# Side-chain replacements in a nanobody against acetoacetate decarboxylase

The target is an acetoacetate decarboxylase from Actinomycetes, or possibly one domain of it. The site combines an exposed, leucine-rich helix with a neighbouring set of largely hydrophobic strands and their loops.

Target sequence: MAVETGDGAARTHLVLGQEIRMPVRIRTAHAFMASYLVPVAAAQRLIDYSGLRVLGLPGGRAMCTMVFVEYVDGDLGPYHEFGVSFMVRHHTATGGGTLADLRGLLGGSAGVFIHRLPVDGEFTLAAGRGIWGFPKELADFDVTHHGVRRGALRQNGALIAELTVRPGLPTPLRRGAGASFDAYSHIDGVTRCTRWEMAPTGMRARPGGAELVLGDHPWAAELASLGLPRRAVSASTVERLAMVFEDAVVV

Starting nanobody: QVQLQESGGGLVQAGDSLRLSCAASGRITDNTLVGWFRQAPGKEREFVAASLWKNYYADSVKGRFTISRNNAKNTVYLQMNSLKPEDTAVYYCVAIDLASLGGFAPAKDGVYWGQGTQVTVSS

Modelled complex:
Amino acid sequence: MAVETGDGAARTHLVLGQEIRMPVRIRTAHAFMASYLVPVAAAQRLIDYSGLRVLGLPGGRAMCTMVFVEYVDGDLGPYHEFGVSFMVRHHTATGGGTLADLRGLLGGSAGVFIHRLPVDGEFTLAAGRGIWGFPKELADFDVTHHGVRRGALRQNGALIAELTVRPGLPTPLRRGAGASFDAYSHIDGVTRCTRWEMAPTGMRARPGGAELVLGDHPWAAELASLGLPRRAVSASTVERLAMVFEDAVVV
Amino acid sequence: QVQLQESGGGLVQAGDSLRLSCAASGRITDNTLVGWFRQAPGKEREFVAASLWKNYYADSVKGRFTISRNNAKNTVYLQMNSLKPEDTAVYYCVAIDLASLGGFAPAKDGVYWGQGTQVTVSS
Repeated sequence: MAVETGDGAARTHLVLGQEIRMPVRIRTAHAFMASYLVPVAAAQRLIDYSGLRVLGLPGGRAMCTMVFVEYVDGDLGPYHEFGVSFMVRHHTATGGGTLADLRGLLGGSAGVFIHRLPVDGEFTLAAGRGIWGFPKELADFDVTHHGVRRGALRQNGALIAELTVRPGLPTPLRRGAGASFDAYSHIDGVTRCTRWEMAPTGMRARPGGAELVLGDHPWAAELASLGLPRRAVSASTVERLAMVFEDAVVV
Repeated sequence: QVQLQESGGGLVQAGDSLRLSCAASGRITDNTLVGWFRQAPGKEREFVAASLWKNYYADSVKGRFTISRNNAKNTVYLQMNSLKPEDTAVYYCVAIDLASLGGFAPAKDGVYWGQGTQVTVSS
């Protein structure tokens, strides 16, 4: 339950009996991820419920990203997270086509829609759903965030996905430099936009370098339906990720 | 940090050609989206050309301008033929490396812009 404290003032939320002051800060997290180019039509069908438009790259391609995050120190306590996300147009964009989408991407207006966001903590599940409308659900994690990164996601004993990522070369991002972009989420017919601020340290990236195994689970079938290519367009590792999550707004 | 530096601008007459170059301090790969924008005095910055697996052009320059790149030299080019006074603008190089996005949307710091080079086309 959110407590309104006035016009433009900091807000608090009540999550399982604890007050959470906005913005939420994550001081230390580890992450690794892989991005795949999939048909725009397949991605759009999967997220059409959101009311958002997938950002189209040349050749009718969309970017789908799978990420494992280990939250070590932050306002929501420690937990593991897996995300399935798609790059999307800004929610106010009108018209489309590849040229318009390239303009938006180069102009910095693209955002990210979070389709799936399983976690292994009850508190973060309640916080994510209640504060931001993030579609968190419980799942089981077996994750290594050093050397060759590996994450296996299971639910009720069934494998959903296993992602292995080899670290690439250091990226050109400055240490501690912040990045801010729009992240979108959807629960119960409502799409929300949340401003994310990210500060990665020790980020490495490469083309390829990911291996993905899909299990026998509805979410695995969903990912398979995207027509995932064997080779990822990108794989990344982040040694330390700091984050700030602002309040969500309905869009 | 990737830095982009444009060169090759200047004063030319209508009908002339110019070739702009953009040198990147970091790596350019096949998965780097590169592009050119331009801004005429008193106007908004407008898209000119982009390259990611294919080349794309604004209607106003299609058939006259050609974007190209030499990834081994970390350089992007814009060949501008049959120049018109309407092409007068500051031209900016821009790049995003898809392989380094890390699953995030391009943040402000993930889109690299050059400082621009002036192209002036007289009648």

All structures here, and all gains, losses and ties in binding, are computed estimates rather than measurements. Residues are numbered sequentially along each chain, without an antibody numbering scheme.

At the start, binder L33, F37, V94, I96 and V111 gather around L106 of the target helix. In the binder's CDR2 loop, L52, W53 and Y56 meet target P58, while CDR3 reaches across the strands, placing L98 on target M63 and F104 on target F181 and M198. Each mutant is made from, and compared with, the best design so far, called the parent.

Mutant 1. Consider R27M/G102S. Relative to the parent, predicted affinity is neither raised nor lowered. Binder position 27, in CDR1, has no lasting contact with the target as either arginine or methionine. In CDR3, serine at 102 grazes target M33, M203 and S236 much as glycine does. Neither replacement appears to add useful buried surface, and the starting design remains the parent.

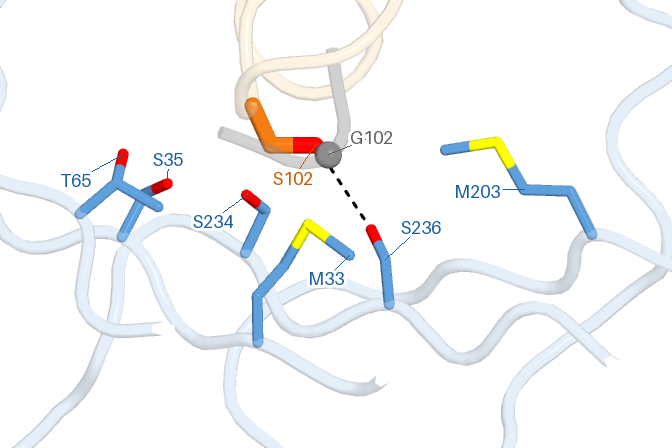
G102S beside target M33, M203, S234 and S236, with the old residue in gray, the new one in orange and target residues in blue. These views use one predicted model apiece and draw its polar contacts as dashes; a bond that most other predictions lack is treated as absent in the text.

Mutant 2. If the binder undergoes L98R/A99P, its complex is expected to form far less readily. In the parent's CDR3, L98 rests on target M63 and A99 makes a backbone hydrogen bond to target S234. The mutant cannot be placed reliably, so its contacts are unknown. Arginine brings charge to a greasy spot, while proline restricts the backbone and removes its amide hydrogen. Either could be responsible, and both are dropped.

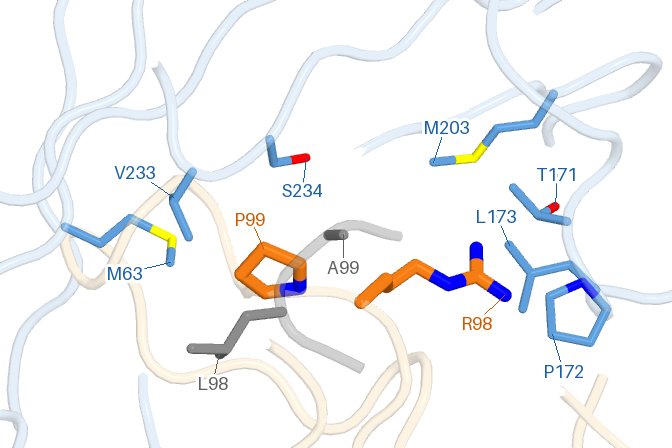
L98R/A99P laid onto the parent's pose, near target M63, V233 and S234.

Mutant 3. Binding-wise, the Y56K/A99K mutant is predicted to be unchanged. Lysine at 56 keeps the tyrosine's contact with target T98 but gives up P58 and L102. Lysine at 99 lies against target A205 and S234 in place of the backbone hydrogen bond, and binder L101 and F104 pick up target M87 and V67, respectively. Gains in CDR3 may offset losses in CDR2. The parent stays.

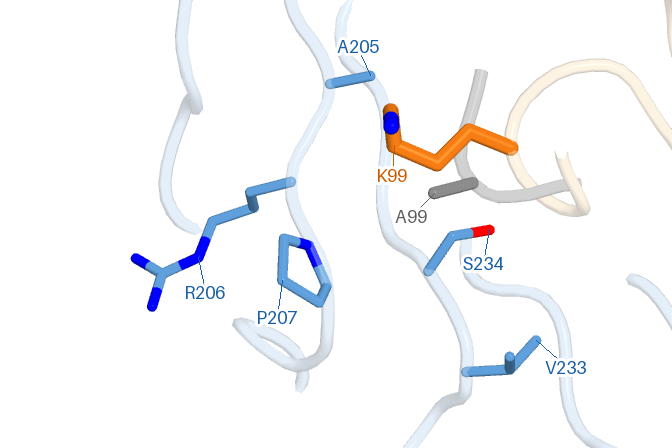
A99K with target A205, R206, V233 and S234.

Mutant 4. Owing to L33H/Y56P, the modelled complex weakens. Binder L33, in CDR1, touches L102, L105 and L106 of the target helix, whereas histidine meets target P58 and hydrogen-bonds to R61 in a shifted pose. Proline at 56 keeps none of the tyrosine's contacts, and binder W53 loses target L37 and R61. A new polar bond seems poor compensation for so much hydrophobic packing, though the two replacements cannot be judged separately. Neither is kept.

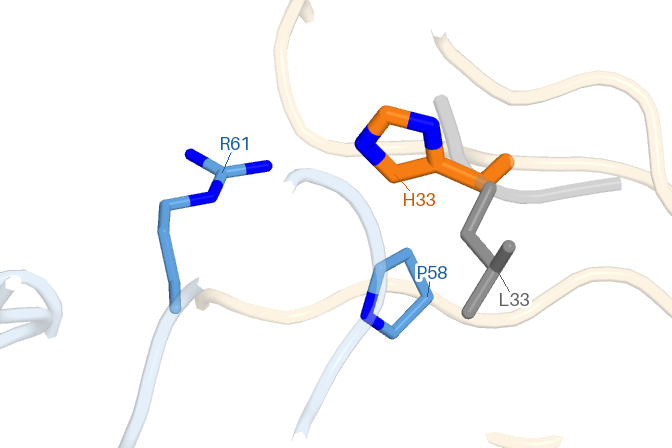
L33H near target P58 and R61, with the parent laid onto the new pose.

Mutant 5. With W53I/Y56H, the binder is predicted to rank alongside the parent. Binder W53 spans target L37, L57, P58 and R61, while the smaller isoleucine reaches only R61. Histidine at 56 retains target P58 and adds a hydrogen bond to the backbone of G59, which may make up for some lost packing. CDR2 appears able to manage with smaller side chains here, but the parent is retained.

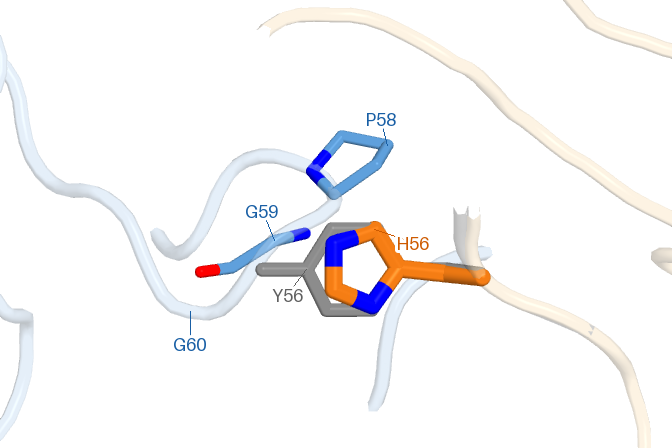
Y56H near target P58, G59 and G60, with the parent laid onto the new pose.

Mutant 6. Next is L33V/L101Y. The computed verdict is a greatly improved binder. Valine at 33 keeps only L106 of the leucine's partners on the target helix, and tyrosine at 101 merely brushes target M203. The new contacts arise elsewhere: binder A50 meets target L102, binder Y56 meets target L99, and binder A107 meets target F181. A shorter side chain at 33 may let its neighbours settle against the helix, although a contribution from the tyrosine cannot be excluded. This mutant becomes the parent.

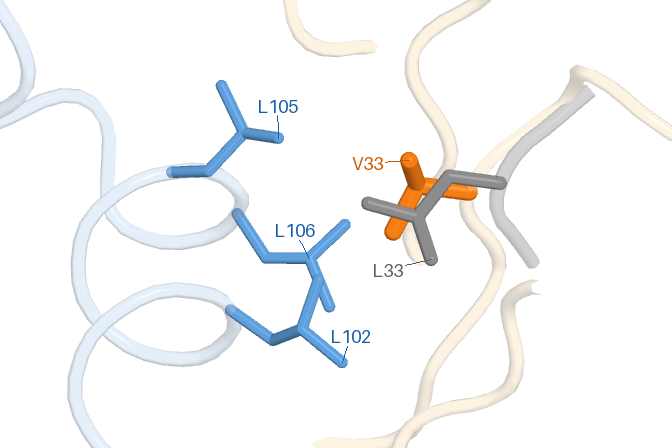
L33V against target L102, L105 and L106.

Mutant 7. Consider V33L/D109F. Predicted affinity falls far below the parent's. Leucine at 33 regains target L102 and L105, and phenylalanine at 109 covers target G178, A179, M198 and P200, where aspartate only skims the surface. Yet binder A50 loses target L102, and binder A107 yields target F181 to its neighbours. This fits the idea that leucine props the interface apart, though the new ring may also disturb CDR3. More contacts at the replaced positions need not mean a better design, and both replacements are discarded.

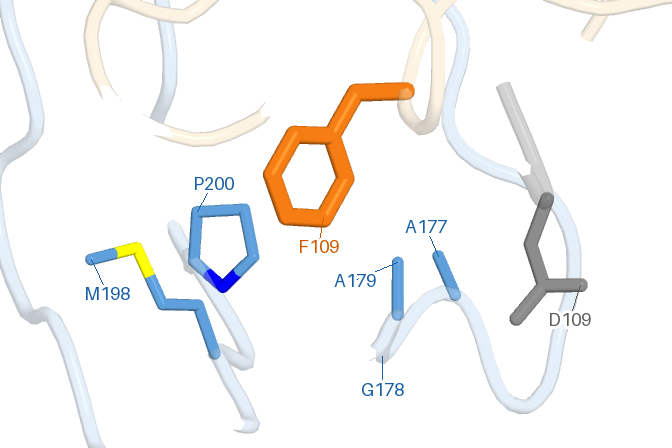
D109F near target G178, A179, M198 and P200, with the parent laid onto the new pose.

Mutant 8. If the binder undergoes K108R/D109N, its complex is expected to form about as readily as before. In CDR3, arginine at 108 keeps the backbone hydrogen bond with target S180 and adds a salt bridge to D182, but loses target G108 and, like lysine, sits near the positive target R195. Asparagine at 109 contacts target A179 and bonds to the S180 backbone. Such polar bonds may do little more than replace bonds to water. The parent stays.

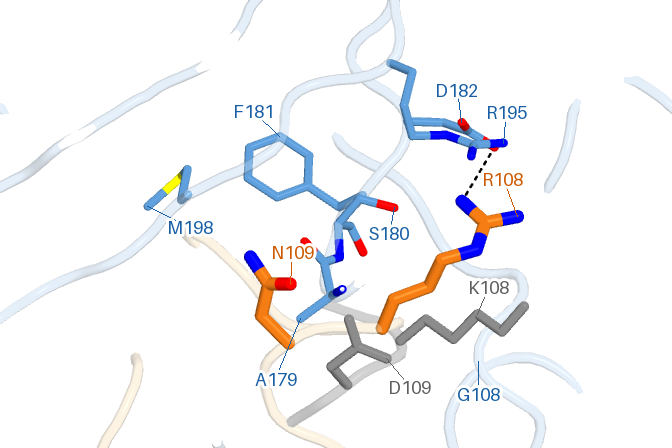
K108R/D109N with target A179, S180, D182 and R195.

Mutant 9. Binding-wise, the K54S/V111M mutant is predicted to be improved. Binder position 54, in CDR2, makes no stable contact before or after, while methionine at 111 reaches target G108 instead of L106. CDR3 rearranges: A99 and G102 gain backbone hydrogen bonds to target S236 and S35, and Y101 meets target F181. Meanwhile, binder P106 loses target A110 and G111, and binder K108 loses its bond with target S180. These exchanges do not clearly explain the gain. Both replacements are carried forward.

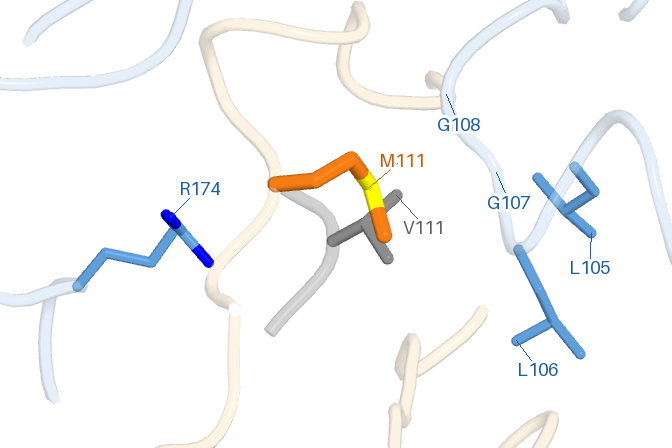
V111M near target L106, G107 and G108, with the parent laid onto the new pose.

Mutant 10. After G102N/F104V, the modelled complex holds about as well as before. Asparagine at 102 trades glycine's backbone hydrogen bonds to target S35 and T65 for contact with M203. Valine at 104 keeps target F181 and M198 but no longer reaches T65 or V112. Binder Y101 moves from target F181 to S35, M63 and M87, suggesting that the loop can repack to compensate. The parent is retained.

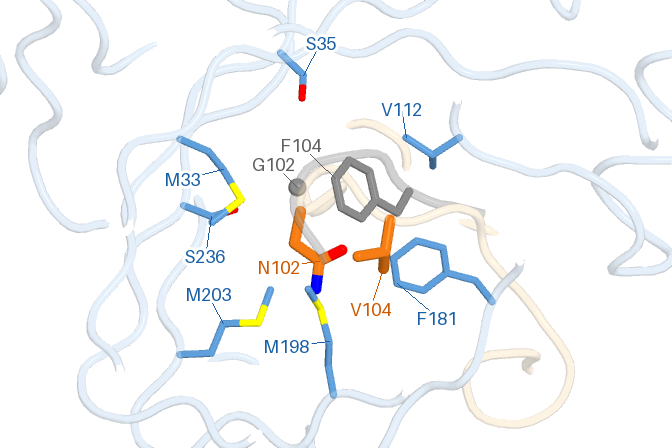
G102N/F104V among target S35, V112, F181, M198 and M203.

Mutant 11. With Y101H/Y112N, the binder is expected to rank level with the parent. Histidine at 101 loses the tyrosine's contacts with target F181 and P200, and binder position 112 only grazes target R174 with either side chain. The tyrosine's packing therefore seems dispensable in this parent, which hints that valine contributes more in mutant 6. Neither replacement is adopted.

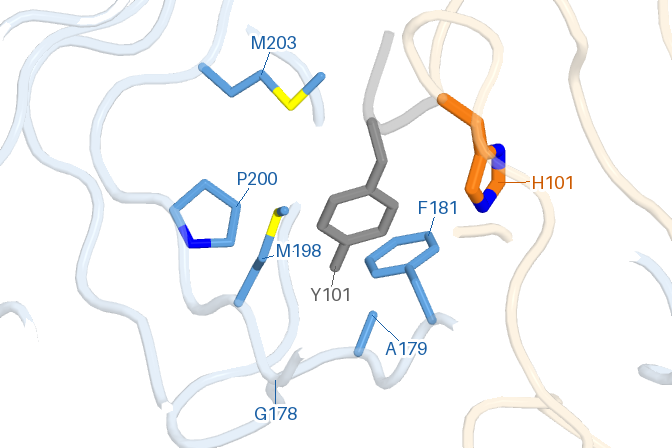
Y101H with target F181, M198, P200 and M203.

Mutant 12. Next is G35L/Y101L. The computed verdict is a severely impaired binder, sitting in a different pose. Binder G35 lies just within reach of target L106, whereas its replacement brushes L102. Leucine at 101 meets target L105 instead of F181 and P200. Since the starting design also carries L101 and histidine is tolerated there, the likelier cause is added bulk at 35 crowding the target helix. The parent stays.

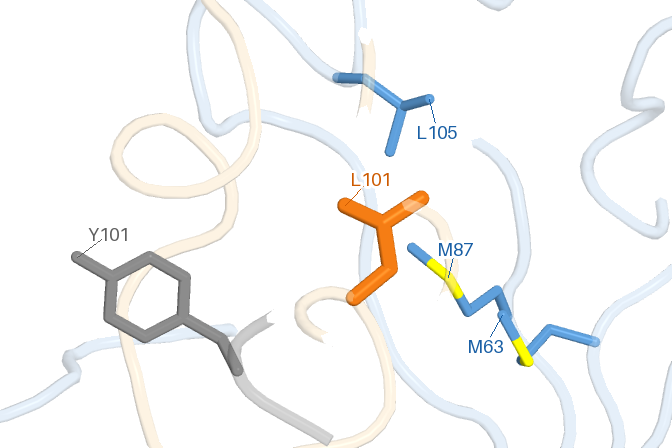
Y101L near target M63, M87 and L105, with the parent laid onto the new pose.

Mutant 13. Consider W53D/Y57L. Relative to the parent, predicted affinity is sharply lowered. Aspartate at 53 forms a salt bridge with target R61 but abandons L37, L57 and P58, and leucine at 57 loses a faint contact with target L99. The pose shifts, separating binder V33 from target L106. Isoleucine is tolerated at 53 in mutant 5, so charge beside a hydrophobic patch is a more plausible problem than loss of the ring alone. Both replacements are dropped.

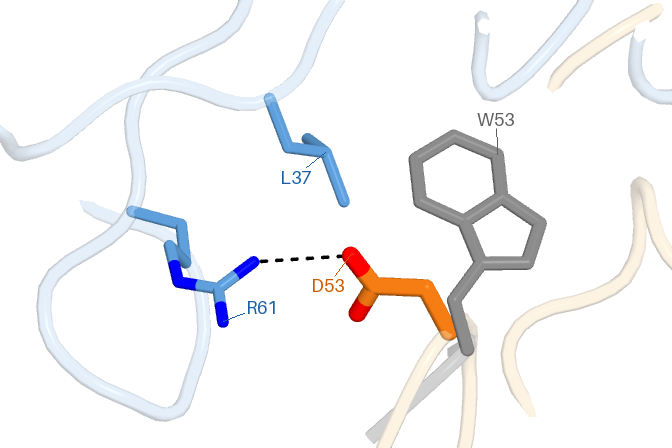
W53D near target L37 and R61, with the parent laid onto the new pose.

Mutant 14. If the binder undergoes G110F/M111I, its complex is expected to form more readily. Glycine at 110 has no settled partner, while phenylalanine lies against target L173 and A179. Isoleucine at 111 returns from target G108 to L106. Binder Y101 leaves target F181 for T171 and a hydrogen bond to the P172 backbone, and binder A99 bonds to target S234 again. Covering fresh hydrophobic surface while regaining the helix plausibly explains the gain, though neither replacement is tested alone. This mutant becomes the parent.

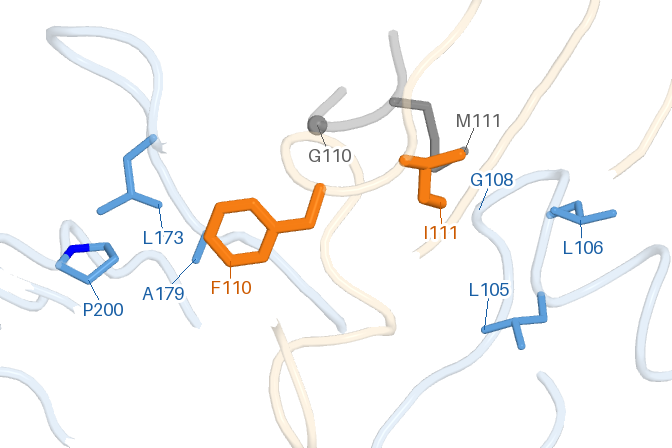
G110F/M111I near target L106, G108, L173 and A179, with the parent laid onto the new pose.

Mutant 15. Binding-wise, the L98A/A99V mutant is predicted to be impaired. Alanine at 98 scarcely reaches target M63, on which leucine rests. Valine at 99 keeps the backbone bond to target S234 and adds V233, but binder N31 loses that same V233 and binder I96 loses target L106. Together with mutant 2, this suggests that position 98 needs hydrophobic bulk, with the caveat that both mutants also change 99. The parent is retained.

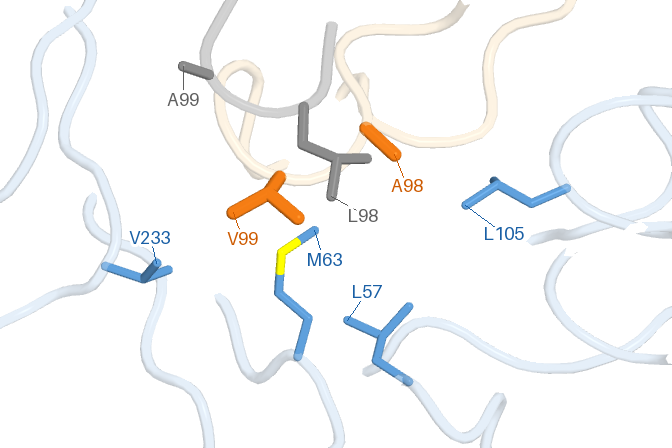
L98A/A99V near target M63, L105 and V233, with the parent laid onto the new pose.

Mutant 16. After K108R/D109E, the modelled complex is about as strong as before. Arginine at 108 exchanges lysine's packing against target G108 for hydrogen bonds to the G108 and S180 backbones, but lies near the like-charged target R195. Glutamate at 109 extends along target G178, A179 and S180, bonding to S180 instead of G178. As in mutant 8, extra polar bonds bring no evident benefit, perhaps because of competition from water. The parent stays.

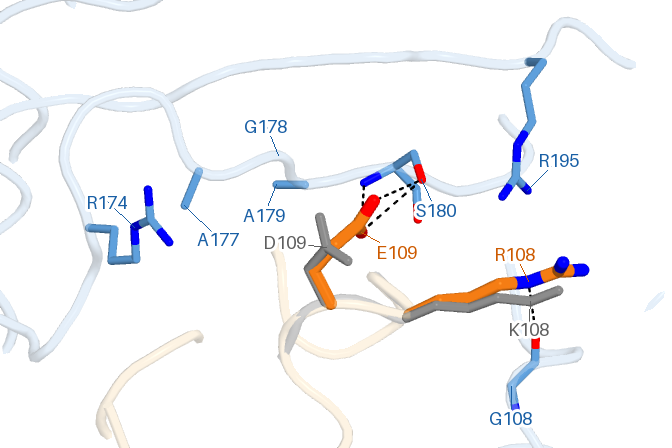
K108R/D109E with target G108, G178, A179, S180 and R195.

The best design overall is mutant 14, which differs from the start by L33V/K54S/L101Y/G110F/V111I. It is predicted to bind far better than the starting nanobody, and its interface is modelled with confidence.

Final nanobody: QVQLQESGGGLVQAGDSLRLSCAASGRITDNTVVGWFRQAPGKEREFVAASLWSNYYADSVKGRFTISRNNAKNTVYLQMNSLKPEDTAVYYCVAIDLASYGGFAPAKDFIYWGQGTQVTVSS

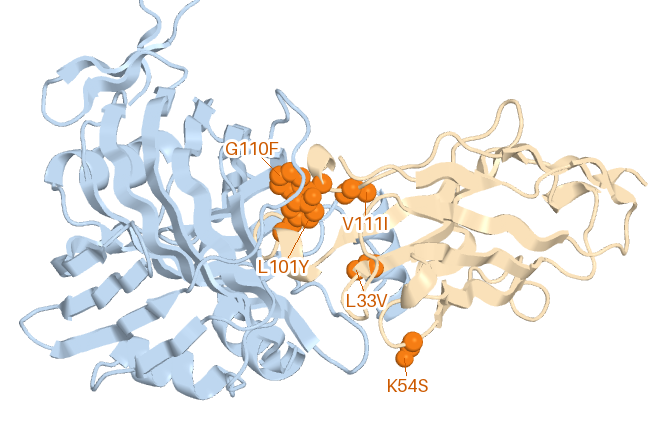
The whole final complex, with the target in pale blue, the binder in pale orange and side chains that differ from the start as orange spheres.

Against this target, the predictions favor a close hydrophobic fit around the helix. Binder V33, F37, V94, I96 and I111 surround target L106, while binder F47, A50 and Y56 cover the stretch holding target L99, L102 and R103. Compact residues, valine at 33 and glycine at 35, appear to leave the helix the room it needs. Beside it, the binder does best with a hydrophobic residue at 53 and leucine at 98 against target M63. Phenylalanine or valine at 104 serves against target F181 and M198, and phenylalanine at 110, paired with isoleucine at 111, extends the interface to target L173 and A179.

The predictions are largely indifferent to extra polar bonds from binder positions 108 and 109. They disfavor designs with larger side chains at 33 or 35, charge at 53 or 98, alanine at 98, proline at 56 or 99, or phenylalanine at 109. Because the replacements come in pairs, each single-position preference remains an inference.